# Reading an antibody interface on prefoldin alpha

The target is prefoldin subunit alpha from Methanothermobacter thermautotrophicus: MEDQQRLEEIVNQLNIYQSQVELIQQQMEAVRATISELEILEKTLSDIQGKDGSETLVPVGAGSFIKAELKDTSEVIMSVGAGVAIKKNFEDAMESIKSQKNELESTLQKMGENLRKITDIMMKLSPQAEELLKKVRGSGE

The starting binder is an antibody Fv: VH: QITLKESGPTLVKPTQTLTLTCTFSGFSISESGVSASWIRQPPGKALEWLALINSNDRKGNNPSLKSRLTVTKDTSKNQVVLTMTNMDPVDTATYYCARSEDGSPFDYWGQGTLVTVSS VL: DIQMTQSPSSLSTSVGDRVTITCRASQGIWKYFAWYQQKPGKAPKLLIYEASKLQSGVASRFSGSGSGTDFTFTISSLQPEDVATYFCQQYLSYPPTFGQGTKLEIK

Co-folded model of the target and the binder:
């Protein structure tokens, strides 16, 4: 009875920690997706440099496009949140992208450290649960 | 080679008491960490655990049936016996005995015996 | 009692396909979870214990994953001999309880 109760207490802790692990992993995946989007933007800006007049496709919704020409590839309009956009030259845009990427990489590293701490705790608890299970299910030793 | 075999009646009448015996070969029911369970499966339905007895004579019964179940063992014959009282047609099922070791799930099963409860 | 809910109840697919079966426990059971195979007229056969550990003598195409409440059973490449009903089971709490089964068939 007491050993079964102790087993269930440890299992409850393991379940809570497992839920936290899953949440952190989902958050890390979202951060990785944002970094990937910034890398695509960085490459696109580099690729269009000096290509004024080049034909491009502008999305207009529901998977449809219209043709347009690039007008001024020396500047880009960047969203800064809350529906606000500002004009930047390519050099300032590239520096802004690098700064955002570095911040996200730092966040990702901190999330990884937290994940490691949680999994280390779970690795210590899991053998305790296993020993209690053997005791209450039949070994009696 | 580890084997388990159920034996007992295949037909019982309502209200009668069912007695089933499981005979073990290739290991002793007295080995440390070993437990034996009875599990039933009504035709086309899920498995239902009934009872266990372990090497230290500790017993467990499914709470939904515990007033009807008795499990005992005979170490000299390497046998475990299930007794189930007041049988009803809803108790018609294949009855299995199964082994677990050190808190594992059921690693060895008997072939099962179908018990039909009918007037 | 801890209720074990399997999905789907039946599945029909082709030889060589990947098969996935899920099972949900009504409360957290960590990794004290097992998968069984049962062919018609036969006793269940233990395939996987501790949610992911393969029982001795079981083919490597079978695998399991999960912990807590949500568990997954996978056959990487379905073989003709894998036609059977598959059951999940929790063995943390008393009484041990089983899922209702998933009947696997070949098209």
């Amino acid at each position: 009875m007491e050993d079964q109760q102790r087993l269930e207490e440890i299992v409850n802790q393991l379940n809570i920690y497992q839920s936290q692990v899953e949440l952190i992993q989902q958050q890390m995946e979202a951060v990785r997706a944002t970094i990937s989007e910034l890398e695509i933007l960085e490459k696109t800006l580099s690729d269009i440099q000096g290509k004024d007049g080049s034909e491009t496709l502008v999305p207009v919704g529901a998977g449809s496009f219209i043709k347009a020409e690039l007008k001024d590839t020396s500047e880009v309009i960047m969203s800064v949140g809350a529906g606000v956009a500002i004009k930047k030259n390519f050099e300032d845009a590239m520096e802004s992208i690098k700064s955002q990427k570095n911040e996200l990489e730092s966040t990702l590293q901190k999330m990884g450290e937290n994940l490691r701490k949680i999994t280390d705790i779970m690795m210590k608890l899991s053998p305790q649960a296993e020993e209690l299970l053997k005791k209450v299910r039949g070994s009696g030793e | 080679q580890i084997t388990l075999k159920e034996s007992g009646p295949t037909l019982v009448k309502p209200t009668q008491t069912l007695t089933l015996t499981c005979t073990f070969s290739g290991f002793s029911i007295s080995e440390s960490g070993v437990s034996a369970s009875w599990i039933r499966q009504p035709p086309g339905k899920a498995l239902e655990w009934l009872a266990l007895i372990n090497s230290n004579d500790r017993k467990g019964n499914n709470p939904s049936l515990k007033s009807r179940l008795t499990v005992t063992k005979d170490t000299s014959k390497n046998q475990v016996v299930l007794t189930m009282t007041n049988m009803d047609p809803v108790d018609t099922a294949t009855y299995y005995c199964a082994r677990s070791e050190d808190g594992s799930p059921f690693d060895y099963w008997g072939q099962g015996t179908l018990v039909t409860v009918s007037s | 009692d801890i209720q074990m809910t399997q999905s789907p109840s039946s599945l029909s697919t082709s030889v060589g396909d990947r098969v996935t079966i899920t099972c949900r426990a009504s409360q957290g059971i960590w990794k004290y979870f097992a998968w069984y195979q049962q062919k018609p007229g036969k006793a269940p056969k233990l395939l996987i214990y501790e949610a992911s550990k393969l029982q001795s003598g079981v083919a490597s195409r079978f695998s399991g994953s999960g912990s807590g409440t949500d568990f997954t059973f996978t056959i990487s490449s379905l073989q003709p001999e894998d036609v059977a009903t598959y059951f999940c089971q929790q063995y943390l709490s008393y009484p041990p309880t089983f899922g209702q089964g998933t009947k696997l068939e070949i098209k």

HC and LC mark the antibody's heavy and light chains, each numbered sequentially. All structures and binding effects here are computed by a model, not measured.

The site combines the target's N-terminal helix, including L7, V11 and L14, with its C-terminal helix, including M122, A129, L133 and R137. Acidic E8 and E130 lie alongside, and a tail runs from G138 to E141. Each mutant is built on and compared with the reference, the best design so far.

## The tail and the charged rim

Problem: HC R58 has no stable contact with the target. What does R to K at position 58 do?

Solution: Computed binding holds steady, so the reference stays. HC K58 meets target S139 and forms a salt bridge with E141, but contacts lost elsewhere may offset these.

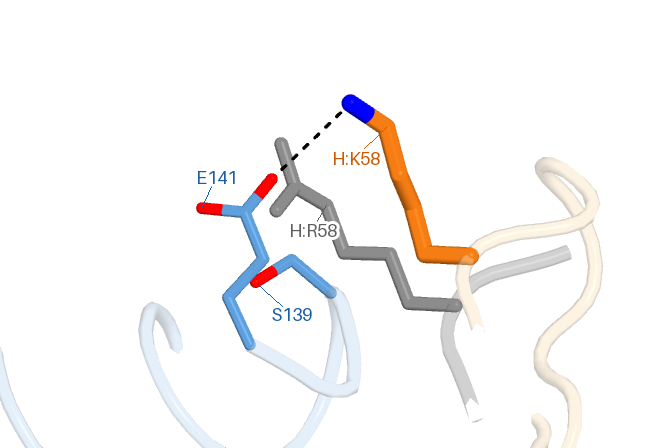
HC R to K at position 58 near target S139 and E141, with the old side chain gray, the new one orange and target residues blue. Here and below, any dashes link polar atoms that lie close in one sampled model; some don't hold up in repeat predictions, and the text doesn't count them.

Problem: HC G103 grazes target L133, K134 and R137, while LC E50 sits near the like charge of target E130. What follows from HC G to Q at position 103 plus LC E to R at position 50?

Solution: Predicted affinity is about the same, and neither change is kept. HC Q103 rests against target K134 and LC R50 pairs with target E130, yet the better charge match brings no net gain in this combination.

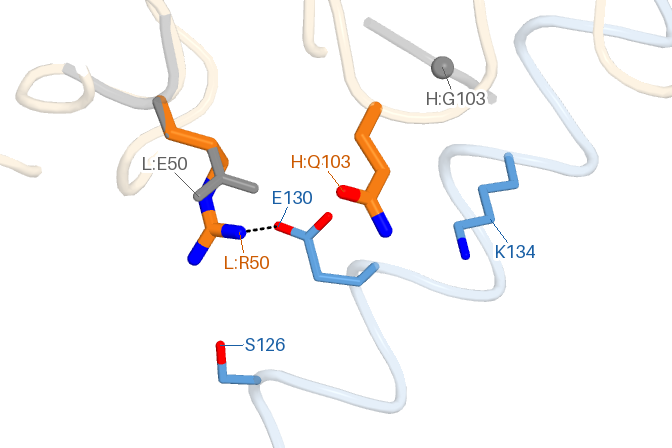
HC G to Q at position 103 and LC E to R at position 50 near target S126, E130 and K134, with the old binder overlaid on the new pose.

## LC CDR3 and its neighbours

Problem: LC S93 only brushes target Q4, E8 and R137. What if LC S to K at position 93 joins R to K at position 58, the unengaged HC site?

Solution: The modelled interface improves, and this double mutant becomes the reference. LC K93 lies against target E8, while HC K58 finds no lasting partner. Since the HC change alone is neutral, the gain probably comes from placing a positive charge beside the glutamate.

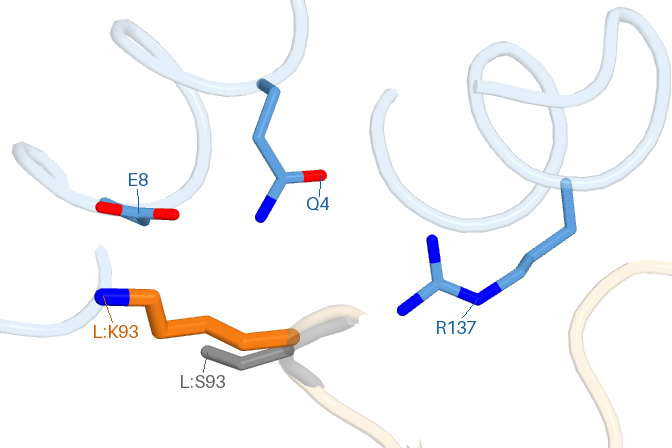
LC S to K at position 93, with target Q4, E8 and R137.

Problem: LC Y94 leans on target R137. How does Y to L at position 94 fare?

Solution: Computed binding goes up slightly, and the change is carried forward. Leucine touches the same arginine, suggesting that this contact needs no aromatic ring.

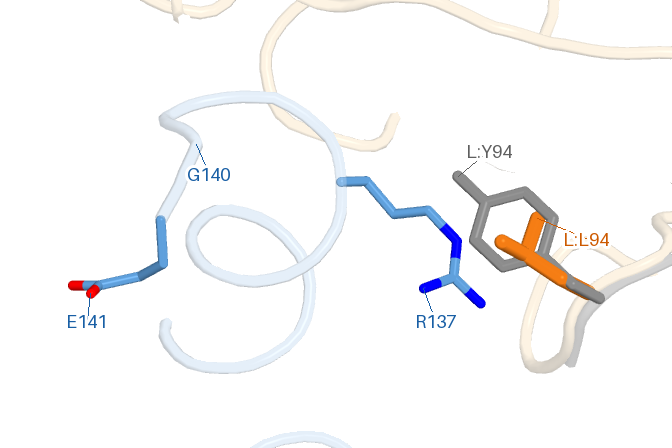
LC Y to L at position 94, with target R137, G140 and E141.

## The HC loops

Problem: HC E101 makes no consistent target contact. Does E to Y at position 101 matter?

Solution: Predicted affinity hardly moves, and the reference stands. The tyrosine also finds no partner, which probably explains the indifference.

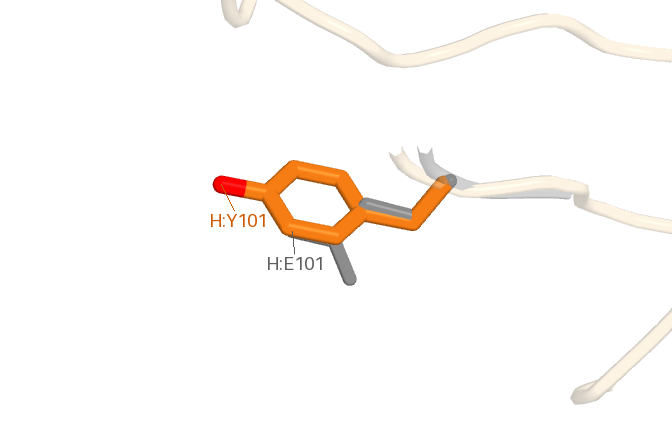
HC E to Y at position 101, with no target residue close enough to draw.

Problem: HC K58 has no regular partner in the reference. What about reverting it, K to R at position 58?

Solution: The modelled interface is about as good as before, so lysine stays. HC R58 forms a salt bridge with target E141, and other HC residues gain hydrogen bonds to target S139. The tail may be too mobile for such bonds to add much.

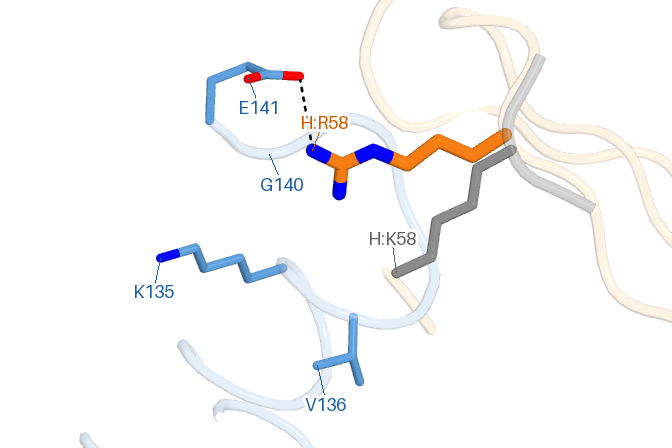
HC K to R at position 58, with target K135, V136, G140 and E141.

Problem: HC G103 lies just within reach of target L133, K134 and R137. What does G to Y at position 103 bring?

Solution: Computed binding goes down, and glycine stays. HC Y103 presses against target E130 and L133, while LC Y32 loses its hold on target A129 and the E130 backbone. The new ring may crowd that neighbour in a way the more flexible glutamine does not.

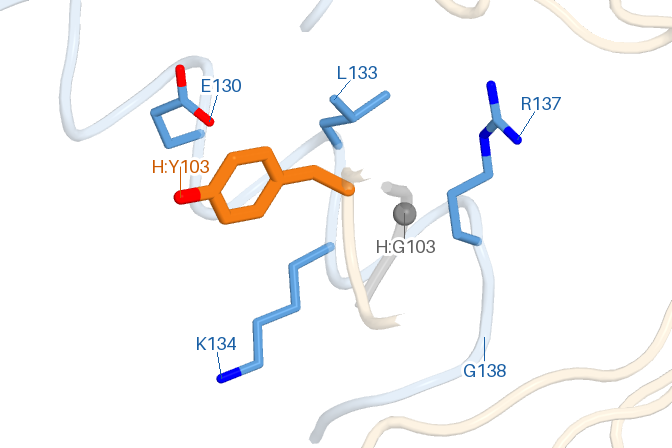
HC G to Y at position 103, with target E130, L133, K134 and R137.

## Across the two helices

Problem: LC W30 covers target V11, L14, Q18 and M122, with a backbone hydrogen bond to N15, and HC G33 skims target G138. What happens with HC G to N at position 33 and LC W to T at position 30?

Solution: The mutant is far less likely to bind, by the model, and is dropped. It has no reliable placement on the target. Losing the broad indole ring is a plausible cause, but the two changes cannot be separated.

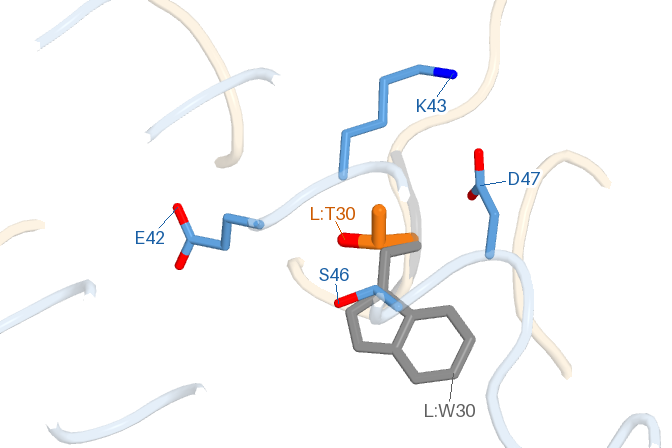
LC W to T at position 30 near target E42, K43, S46 and D47, with the old binder overlaid on the new pose.

Problem: LC Y32 contacts target V11, A129 and L133 and hydrogen-bonds to the E130 backbone. What is the effect of Y to V at position 32?

Solution: Predicted affinity is much lower, so tyrosine remains. Valine keeps only target L133, and LC W30 shifts away from target Q18 and M122. A short, branched side chain seems unable to span the helices.

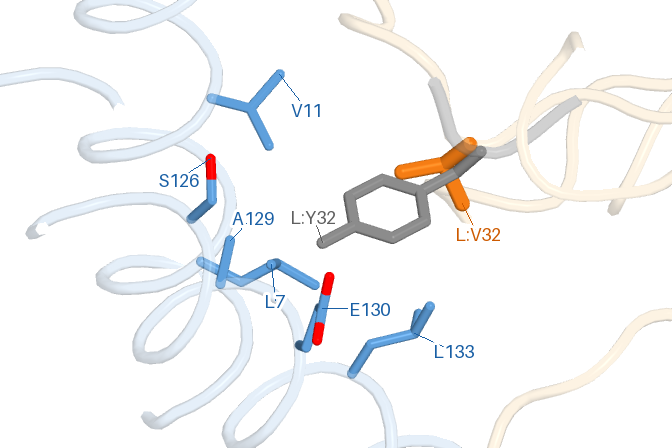
LC Y to V at position 32, with target V11, A129, E130 and L133.

Problem: LC I29 lightly touches target V11 and N15, beside the helix-bridging LC W30. How do I to N at position 29 and W to L at position 30 fare together?

Solution: Computed binding goes down sharply, and both are discarded. The model settles on no trustworthy pose. Leucine may cover too little surface, or asparagine may unsettle the loop.

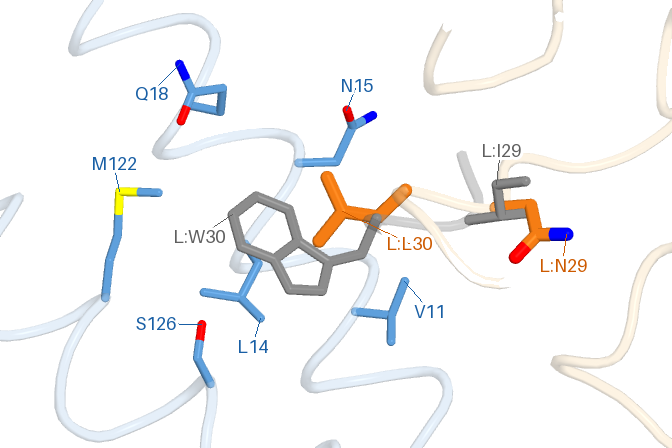
LC I to N at position 29 and W to L at position 30, with target V11, L14, N15, Q18 and M122.

Problem: LC K93 lies against target E8 and forms a salt bridge with it. What does the reversal, K to S at position 93, do?

Solution: It is predicted to weaken binding, so lysine is retained. Serine makes only glancing contact with target Q4, E8 and R137. This isolates the position and supports the idea that the charge pair helps.

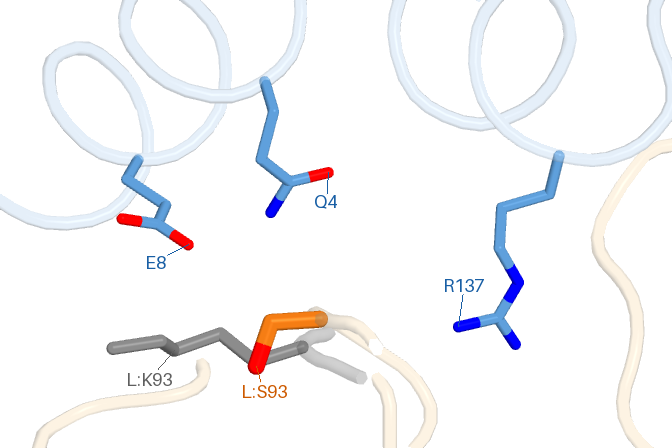
LC K to S at position 93, with target Q4, E8 and R137.

Problem: HC N54 now just grazes target R137, G138 and G140, while LC Y32 links target V11 to A129 and L133. What comes of HC N to L at position 54 with LC Y to I at position 32?

Solution: The modelled interface deteriorates severely, and the reference stays. No dependable pose emerges. The valine result points toward the lost LC ring, though the HC change may contribute.

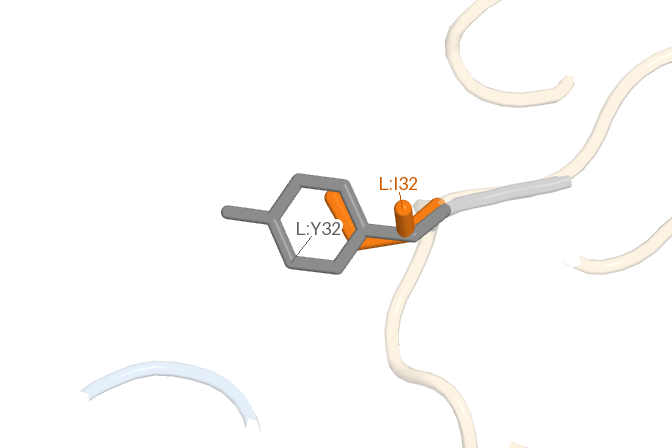
LC Y to I at position 32, with the old binder overlaid on the new pose and no target residue close enough to draw.

Problem: LC W30 reaches from target V11 and L14 to M122, and LC Y32 bonds to the target E130 backbone. What about W to Y at position 30 with Y to F at position 32?

Solution: Predicted affinity is essentially level, and the pair is not adopted. LC Y30 keeps target V11, L14 and N15 and hydrogen-bonds to S126. LC F32 lies against target V11, A129, E130 and L133, suggesting that the ring matters more here than the hydroxyl.

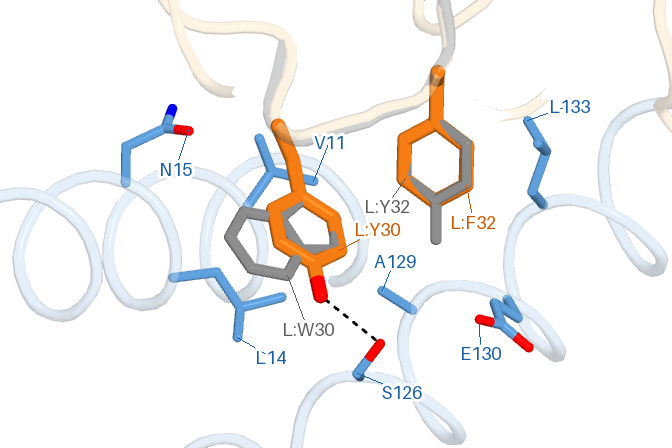
LC W to Y at position 30 and Y to F at position 32, with target V11, L14, S126, A129 and L133.

Problem: LC W30 spreads over target V11, L14, Q18 and M122. What does W to Y at position 30 do alone?

Solution: By the model, this mutant is less likely to bind, so tryptophan stays. The smaller ring holds target L14 and M122 but gives up V11 and Q18, and LC Y32 loses contacts too. Tyrosine's fit at LC position 30 apparently depends on having phenylalanine at 32.

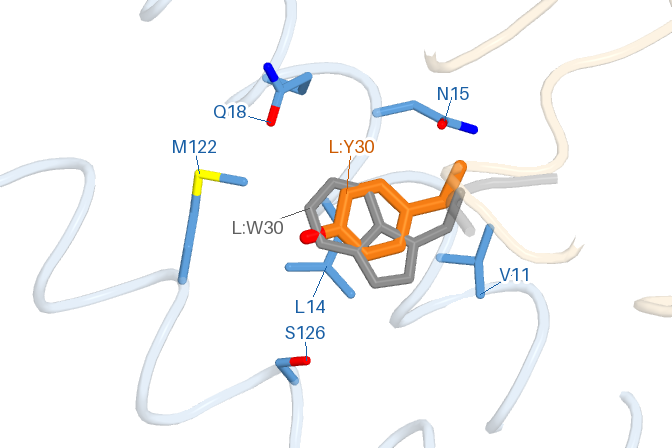
LC W to Y at position 30, with target V11, L14, Q18 and M122.

## Around the central patch

Problem: LC L92 nestles against target L7 and V11, with backbone hydrogen bonds to Q4 and R137, while HC K58 is unengaged. What follows HC K to G at position 58 plus LC L to D at position 92?

Solution: The pair is predicted to weaken binding greatly and is set aside. The model cannot place the antibody with confidence. A carboxylate on a hydrophobic patch is the likelier cause, although glycine could also loosen the HC loop.

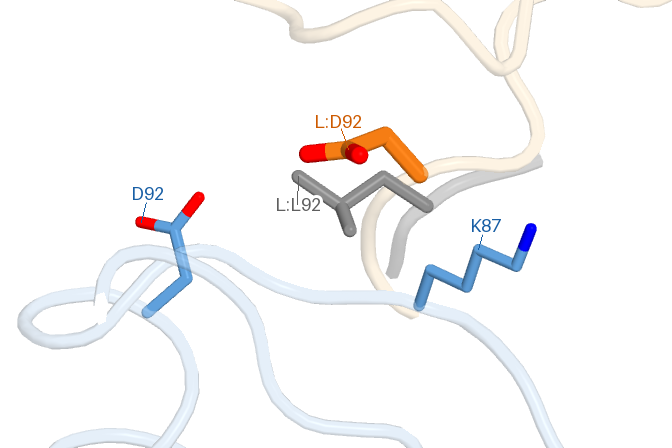
LC L to D at position 92 near target K87 and the target's own D92, with the old binder overlaid on the new pose.

Problem: HC N56 hydrogen-bonds to the backbone of target S139. How does N to Y at position 56 turn out?

Solution: Predicted affinity is lower, and asparagine remains. Tyrosine merely brushes target G138, and LC L92 and K93 lose contacts with target Q4 and E8, respectively. The bulky ring may nudge the whole antibody.

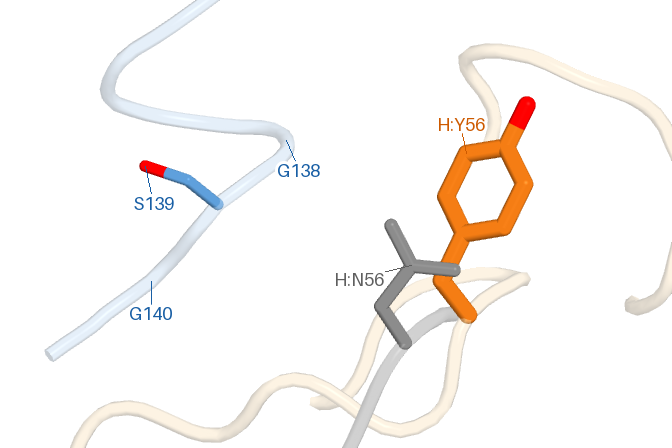
HC N to Y at position 56, with target G138, S139 and G140.

Problem: HC D102 rests on target K134. What does D to I at position 102 do?

Solution: Computed binding is roughly unchanged, and the reference holds. The pose differs, however, with HC I102 against target Y17, Q20 and I118, so this mutant says little about the original contact.

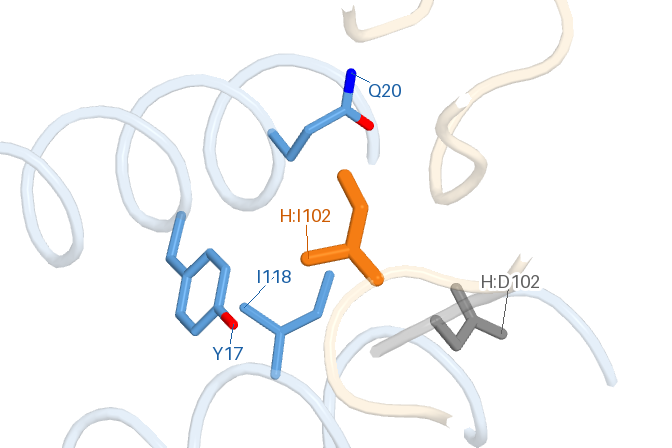
HC D to I at position 102 near target Y17, Q20 and I118, with the old binder overlaid on the new pose.

Problem: LC K93 pairs its charge with target E8. What happens with K to H at position 93?

Solution: The modelled interface deteriorates markedly, so lysine stays. Histidine hydrogen-bonds to target Q4 and E8 but, being mostly uncharged, is a poor salt-bridge partner. LC W30, Y32 and L92 also lose contacts, which may explain why it costs more than serine.

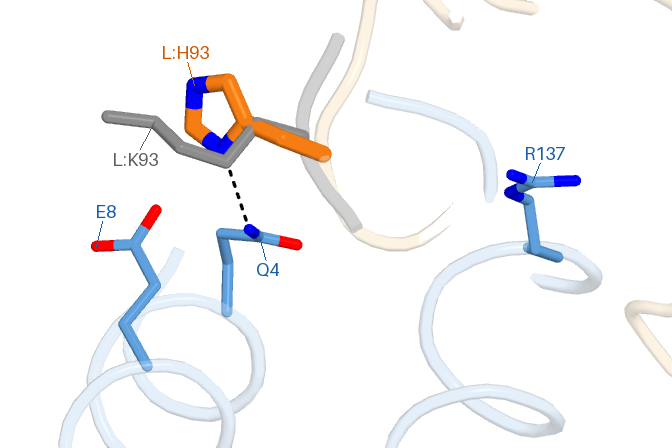
LC K to H at position 93, with target Q4, E8 and R137.

Problem: LC I29 makes only marginal contact with target V11 and N15. What is the effect of I to L at position 29?

Solution: Predicted affinity is higher, and this mutant becomes the reference. Leucine touches the same residues just as lightly, so its contacts do not explain the gain.

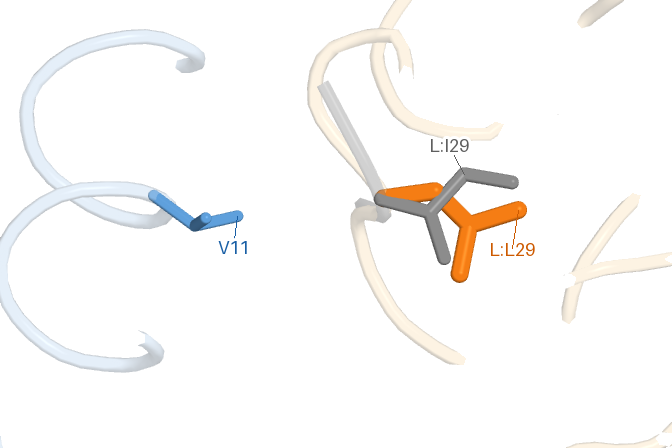
LC I to L at position 29, with target V11.

## The whole interface

The best design overall carries HC K58 with LC L29, K93 and L94: VH: QITLKESGPTLVKPTQTLTLTCTFSGFSISESGVSASWIRQPPGKALEWLALINSNDKKGNNPSLKSRLTVTKDTSKNQVVLTMTNMDPVDTATYYCARSEDGSPFDYWGQGTLVTVSS VL: DIQMTQSPSSLSTSVGDRVTITCRASQGLWKYFAWYQQKPGKAPKLLIYEASKLQSGVASRFSGSGSGTDFTFTISSLQPEDVATYFCQQYLKLPPTFGQGTKLEIK

By the model, it is far more likely to bind than the start, though confidence in its predicted interface is moderate.

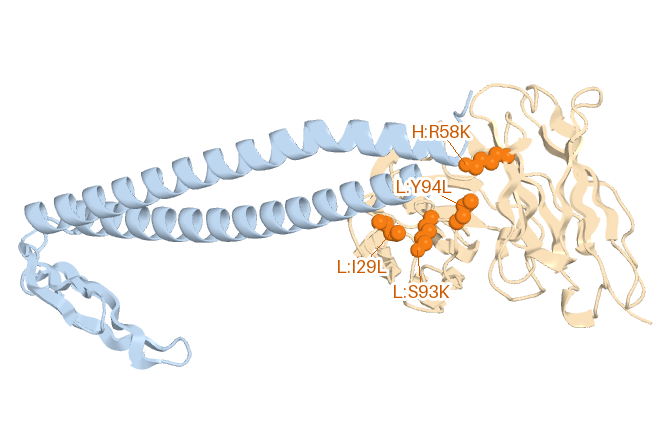
The final complex, with the target pale blue, the binder pale orange and side chains that differ from the start as orange spheres.

The predictions favor a binder whose LC bridges the target's two helices. That means aromatic rings at LC positions 30 and 32, with tryptophan and tyrosine roughly matched by tyrosine and phenylalanine as a pair. A hydrophobic residue at LC position 92 probably suits target L7 and V11. Lysine is favored at LC position 93 near target E8, although in the final model that glutamate's steady partner is LC Q27. Leucine is preferred at LC position 29 and, slightly, at 94.

The predictions argue against short aliphatic side chains in place of the LC rings, serine or histidine at LC position 93, tyrosine at HC positions 56 and 103, and probably an acid at LC position 92. Extra bonds to the target's tail bring little computed benefit, so the fit across the helices comes first.